Biochemist: The target is a dCMP deaminase family protein: MKPWQEKEGSVTPKKKGAAEPRRPRPEWDEYFMNIARVVALRGNCLRRRVAAIIVKDEQIISTGYNGTPRGVKNCFEGGCERCASDLPSGAGLGECVCSHAEENAIAQAAYHGIALADATLYCTMSPCLICARMIINAGIREVVFENEYEFSARTKRLFREAGVKFRRLSEPQRRPAG

The starting minibinder is: MTVEELKKLSPEEQLDYYLENGPLMIPDPEEEGPMLTFIIPDSEDPSKHLELRMSFDRFKEIMSR

Structural biologist: Every structure and outcome here is a computed prediction, and no binding has been measured.

Biochemist: The binder's Leu24, in strand 1, rests against the target's Gln59. Is Leu24→Met better, worse or a tie?

Structural biologist: A predicted tie, so the starting design remains the baseline. Met24 lies against the target's Ile61 instead, and the binder's Pro27 loses the target's Trp28. One hydrophobic side chain seems to stand in for another.

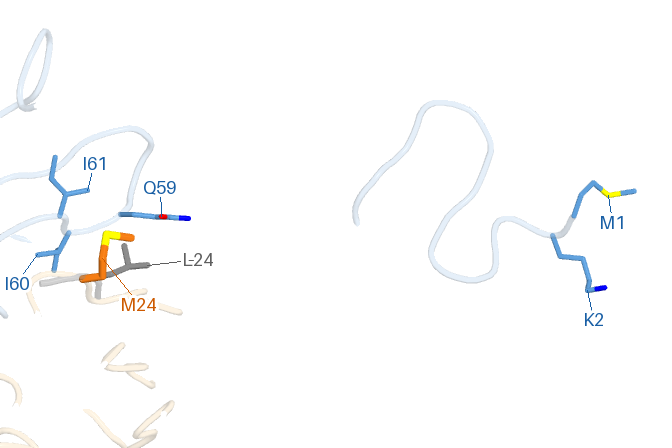
Leu24→Met near the target's Gln59, Ile60 and Ile61, with the old side chain gray, the new one orange and target residues blue. The close-ups each come from a single predicted structure, whose polar contacts are dashed; the description keeps to bonds found in a majority of the models.

Biochemist: Ile62, in the binder's helix 3, only grazes the target's Arg42. Does Ile62→Pro hurt binding?

Structural biologist: Yes, badly, in the prediction. No reliable complex emerges. Proline lacks the backbone NH that a helix needs, so it probably disrupts helix 3, which carries several residues that meet the target.

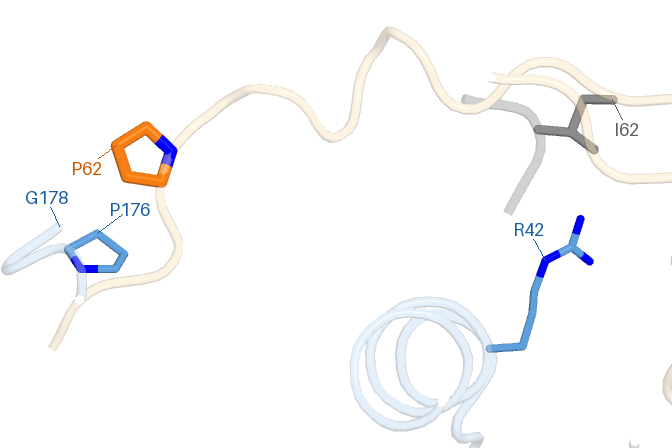
Ile62→Pro, overlaid on the baseline pose, near the target's Arg42.

Biochemist: Leu19, in binder helix 2, just brushes the target's Arg42, Thr63 and Gln108. Would Leu19→Phe be an upgrade?

Structural biologist: Yes, a predicted upgrade, and it becomes the baseline. Phe19 settles against the target's Val39 and Arg42. The binder's Met63 also reaches the target's Leu41, though its Glu30 loses a salt bridge to the target's Arg23. The ring likely fills space that leucine leaves open.

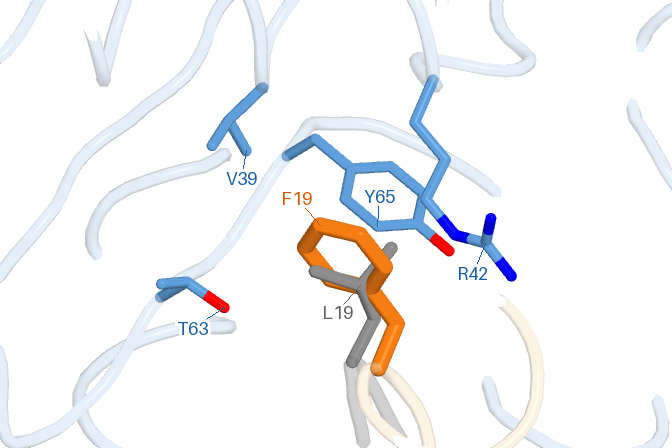
Leu19→Phe among the target's Val39, Arg42, Thr63 and Tyr65.

Biochemist: Pro23, in binder strand 1, touches the target's Gln108, His112 and Ile114. Does Pro23→Ile help or hurt?

Structural biologist: It helps, by prediction, and is carried forward. The pose shifts, Ile23 keeps only His112, and the binder's Gly22 gains a backbone hydrogen bond to that histidine. Isoleucine favors strands, so the benefit may come from backbone geometry.

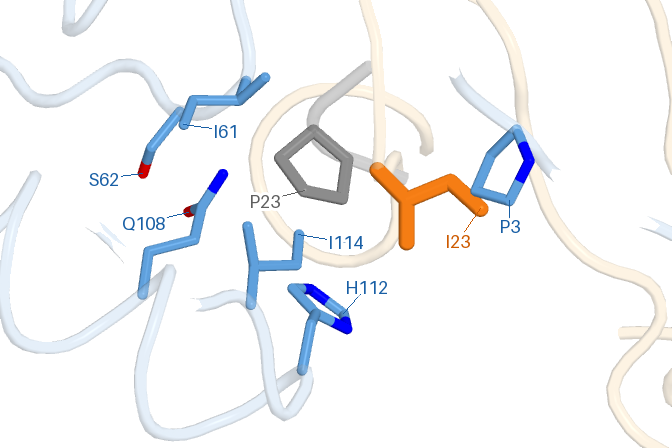
Pro23→Ile near the target's Gln108, His112 and Ile114.

Biochemist: Arg58, in binder helix 3, has no lasting contact with the target. How would you tag Arg58→Glu: better, worse or tie?

Structural biologist: A computed tie, so Arg58 stays. Glu58 finds no partner either, which probably explains why reversing the charge matters little. The pose moves, and the bond from the binder's Gly22 disappears at no evident cost.

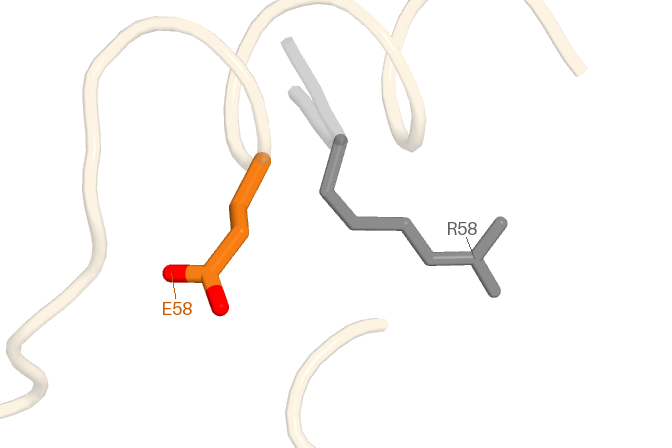
Arg58→Glu, with no target residue near enough to draw.

Biochemist: The binder's Tyr18 skims the target's Thr63. Its Glu20 makes backbone hydrogen bonds to the target's Arg70 and His112, plus a salt bridge to Arg70, and its Pro27 sits against the target's Trp28, Tyr31 and Phe32. Do Tyr18→Phe, Glu20→Ala and Pro27→Asp together hurt?

Structural biologist: Yes, the modelled loss is large, with no dependable pose. Alanine cannot make the salt bridge, and aspartate would bring charge to an aromatic patch. Either could matter, but the replacements can't be judged separately.

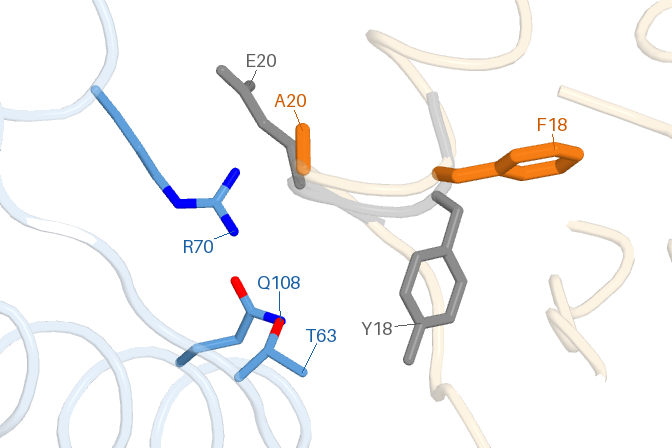
Glu20→Ala and Tyr18→Phe, overlaid on the baseline pose, near the target's Thr63, Arg70 and Gln108.

Biochemist: The binder's Asp16 holds the target's Arg42 by a salt bridge and a backbone hydrogen bond. Its Leu24 now touches the target's Ile61, and its Phe59, in helix 3, the target's Val38. Suppose we combine Asp16→Glu, Leu24→Phe and Phe59→Arg. An upgrade?

Structural biologist: No, a steep predicted downgrade, without a convincing complex. Putting charged arginine against valine is a plausible cause, though the longer acid or the bulkier ring may contribute.

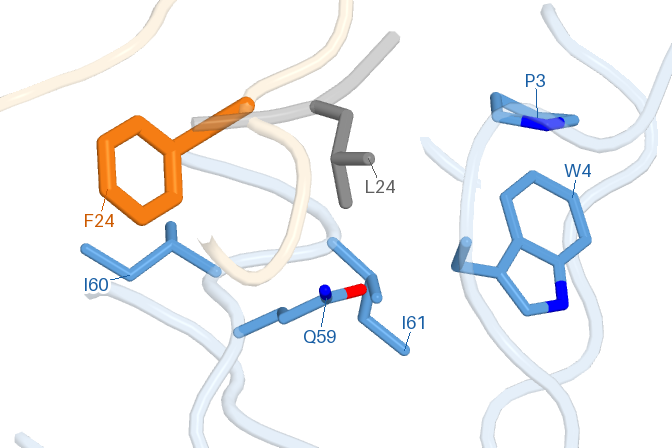
Leu24→Phe, overlaid on the baseline pose, near the target's Gln59, Ile60 and Ile61.

Biochemist: The binder's Ile23 leans on the target's His112. Does Ile23→Met help or hurt?

Structural biologist: It is expected to hurt, so isoleucine stays. The pose shifts, and Met23 touches both His112 and the target's Ile114, so the contacts don't explain the loss. Perhaps a flexible side chain steadies the strand less well than a branched one.

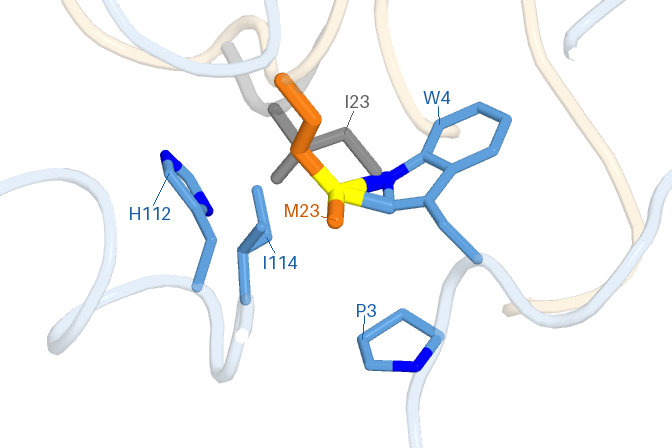
Ile23→Met near the target's His112 and Ile114.

Biochemist: Take the binder's Phe59 alone, against the target's Val38. Is Phe59→Asp better, worse or a tie?

Structural biologist: Far worse, as predicted: the binder has no well-defined placement. A small, charged side chain would leave this hydrophobic spot poorly covered and be costly to bury. The ring may also support the binder's own core.

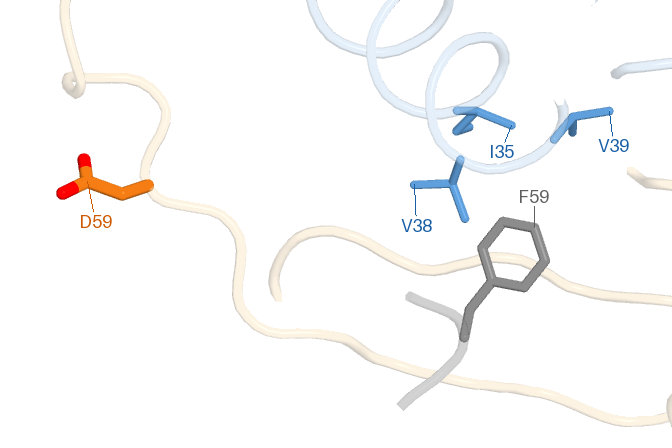
Phe59→Asp, overlaid on the baseline pose, near the target's Ile35, Val38 and Val39.

Biochemist: Besides Ile23 on the target's His112, the binder has Ile26 grazing the target's Gln59, and loop residue Pro34 on the target's Tyr31. Does combining Ile23→Pro, Ile26→Glu and Pro34→Gly hurt?

Structural biologist: No, predicted binding is essentially unchanged, and the baseline stands. In a shifted pose, Pro23 regains the target's Gln108 and Ile114, Glu26 forms a salt bridge with the target's Lys14, and Gly34 lets go of Tyr31. The binder's first residues meet the target's Trp4 and Glu6, while its Gly22 bond and its Pro27 contact with Trp28 vanish. Gains and losses may cancel.

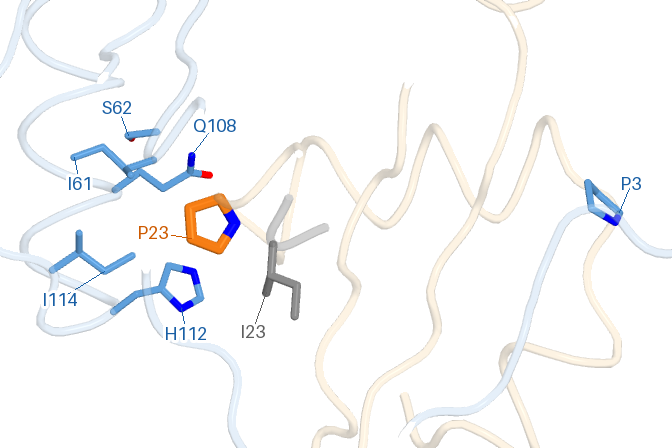
Ile23→Pro near the target's Gln108, His112 and Ile114.

Biochemist: The binder's Pro34 touches the target's Tyr31, while His49 and Glu51, in binder strand 3, have no steady target partner. Would Pro34→Leu, His49→Met and Glu51→Ser be an upgrade?

Structural biologist: Yes, a computed upgrade, and all three enter the baseline. Leu34 still lies on Tyr31, Met49 and Ser51 stay off the target, and the binder's Gly22 bond is lost. The contacts offer no clear explanation, and no single replacement can take the credit.

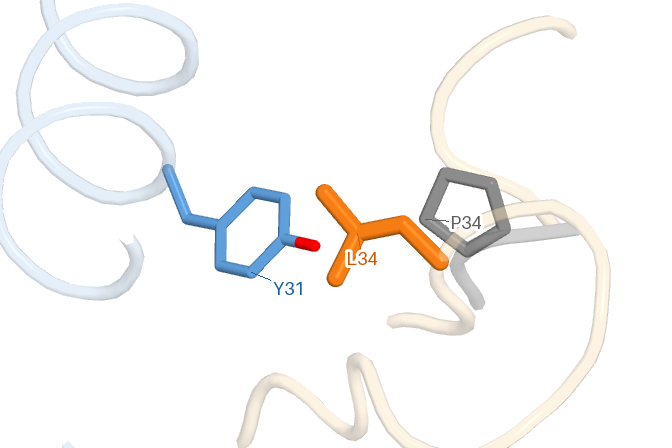
Pro34→Leu beside the target's Tyr31.

Biochemist: Leu15, in binder helix 2, makes no regular target contact. Leu36, in binder strand 2, meets the target's Ile35, and the binder's Phe59 covers the target's Val38. Do Leu15→Gly, Leu36→Ile and Phe59→Gln help or hurt?

Structural biologist: They hurt greatly in the prediction, leaving no trustworthy pose. Glycine could loosen the helix, and polar glutamine is a poor substitute for the ring, but their shares can't be separated from that of Ile36.

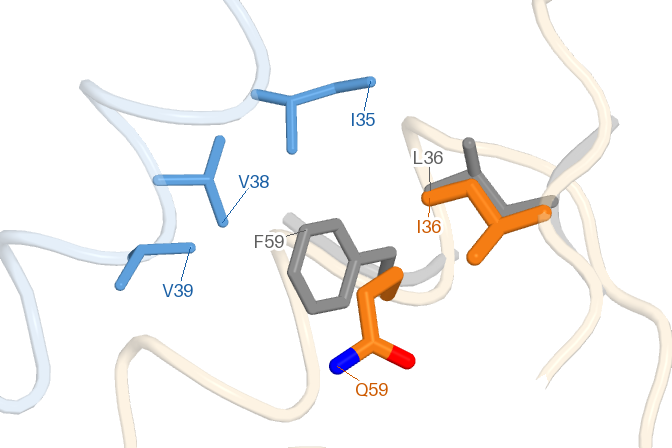
Phe59→Gln and Leu36→Ile, overlaid on the baseline pose, near the target's Ile35, Val38 and Val39.

Biochemist: The binder's Leu24 now spans the target's Gln59 and Ile61. Tag Leu24→Ile: better, worse or tie?

Structural biologist: A modelled tie, so leucine stays. Ile24 keeps only Gln59. The binder's Phe19 and Glu20 lose backbone hydrogen bonds to the target's Gln108 and His112, respectively, which suggests that those bonds are not decisive.

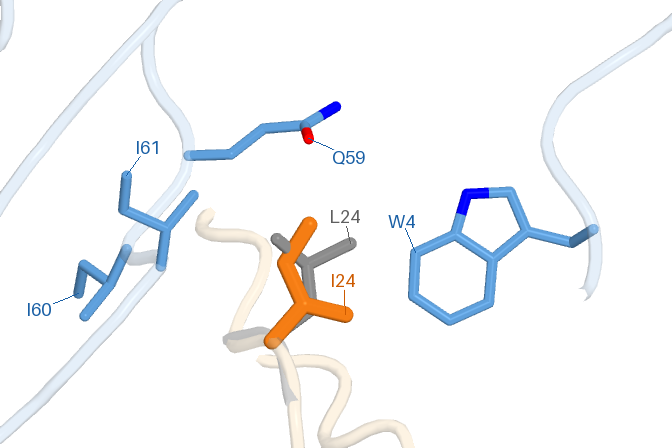
Leu24→Ile near the target's Gln59, Ile60 and Ile61.

Biochemist: The binder's Leu34 rests on the target's Tyr31. Does Leu34→Asn hurt?

Structural biologist: No, expected binding hardly changes, and Leu34 is kept. Asn34 stays against Tyr31 and adds a hydrogen bond to it, while the pose shifts and the binder's Pro27 loses the target's Trp28. Tyrosine is both aromatic and polar, so it can plausibly accept either neighbor.

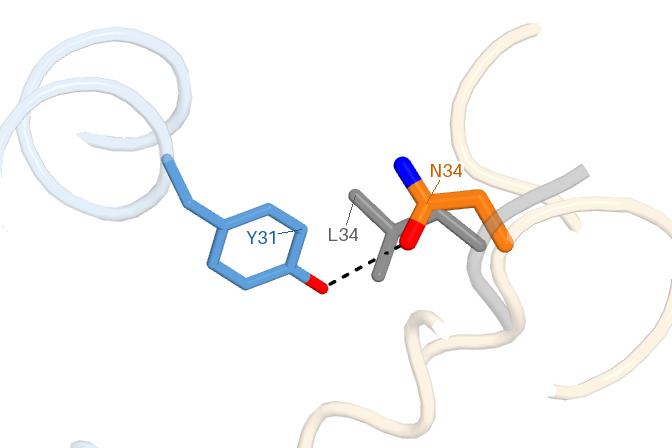
Leu34→Asn beside the target's Tyr31, with the old binder overlaid on the new pose.

Biochemist: Suppose the binder's Leu24, on the target's Gln59 and Ile61, takes a charge. Is Leu24→Lys an upgrade?

Structural biologist: No, more of a wash in the prediction, and the baseline holds. Lys24 gives up Ile61 but lies along Gln59 and hydrogen-bonds to it. The site is probably exposed enough to accommodate the charge.

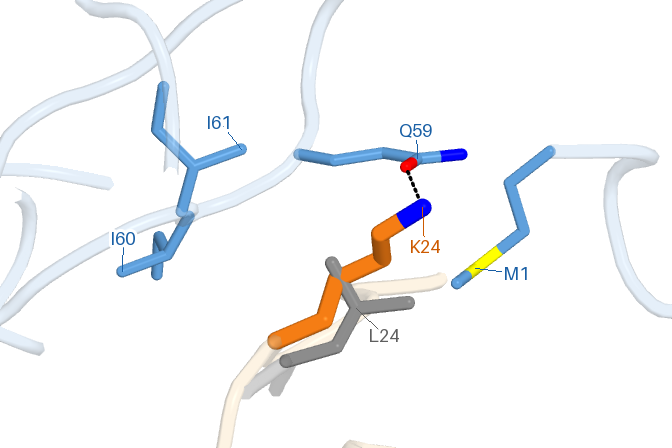
Leu24→Lys near the target's Gln59, Ile60 and Ile61.

Biochemist: The binder's Phe19 fits against the target's Val39 and Arg42, and its backbone bonds to the target's Gln108. Does Phe19→Tyr help or hurt?

Structural biologist: It hurts predicted binding, so it isn't kept. Tyr19 makes the same contacts, which leaves the loss unexplained. The added hydroxyl may be crowded, or buried without a partner.

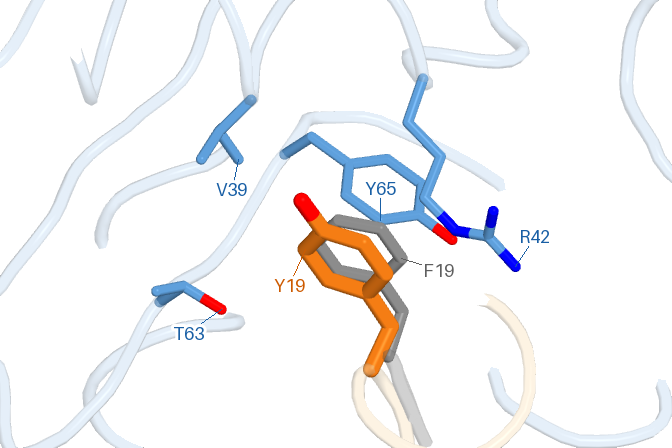
Phe19→Tyr among the target's Val39, Arg42, Thr63 and Tyr65.

Biochemist: What about the binder's Leu15 alone, with no stable hold on the target? Is Leu15→Asn better, worse or a tie?

Structural biologist: Much worse, by computation, with no credible docking. I infer that leucine supports the binder's fold and keeps helix 2 in place. Asparagine, like the glycine tried earlier, is poor both at forming helices and at filling a hydrophobic core.

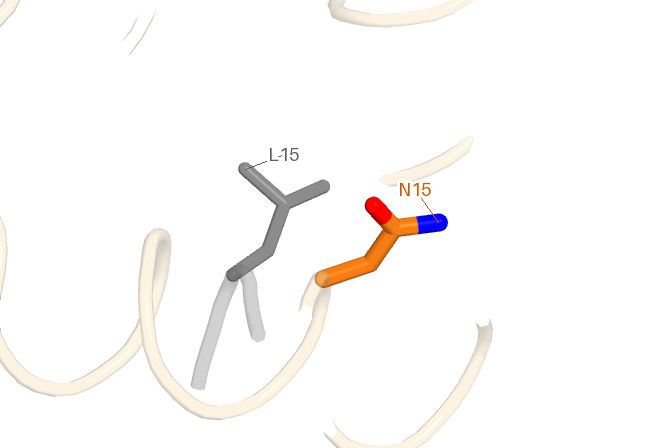
Leu15→Asn, overlaid on the baseline pose, with no target residue near enough to draw.

Biochemist: Back to the binder's Phe19, with its ring on the target's Val39 and Arg42. Does Phe19→Ser hurt?

Structural biologist: Yes, predicted binding weakens, and phenylalanine stays. Ser19 retains the backbone bond to the target's Gln108 but reaches neither Val39 nor Arg42, although the binder's Glu20 gains packing against the target's Arg70. Leucine, tyrosine and serine all fall short here, so the site seems to prefer a large, nonpolar ring.

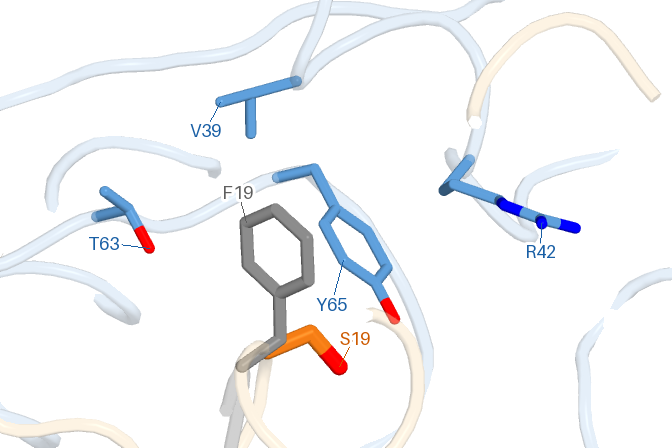
Phe19→Ser among the target's Val39, Arg42, Thr63 and Tyr65.

Biochemist: Which design is best overall?

Structural biologist: The one carrying Leu19→Phe, Pro23→Ile, Pro34→Leu, His49→Met and Glu51→Ser. It is predicted to bind far better than the start, with a confidently modelled interface. Its sequence is: MTVEELKKLSPEEQLDYYFENGILMIPDPEEEGLMLTFIIPDSEDPSKMLSLRMSFDRFKEIMSR

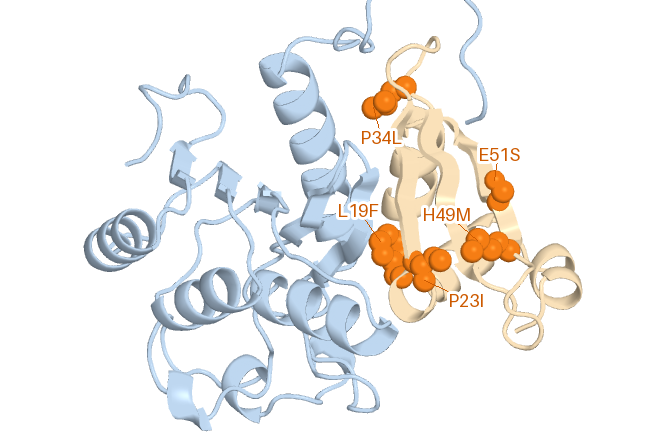
The final complex, with the target pale blue, the binder pale orange and the side chains that differ from the start as orange spheres.

Biochemist: What does this target want from a binder?

Structural biologist: The predictions favor hydrophobic cover for the target helix bearing Ile35, Val38 and Val39. The binder supplies Phe19 and Phe59, supported by Leu36, Phe56 and Met63. Its Met25 touches Ile35 too and pairs backbone to backbone with the target's Ile60, and branched isoleucine is preferred at binder position 23, which ends up against the target's Ile114.

The binder's Pro27 and Pro29 cover the aromatic patch of the target's Trp28, Tyr31 and Phe32, while its acidic Asp16 and Glu20 pair with the target's Arg42 and Arg70. None of those four is varied alone, so their importance is less certain. Binder positions 24, 34 and 58 tolerate quite different side chains.

The predictions argue against a charge at binder position 59, a small or hydroxyl-bearing side chain at 19, methionine at 23 and proline within helix 3. They also favor keeping Leu15, which seems to matter without touching the target.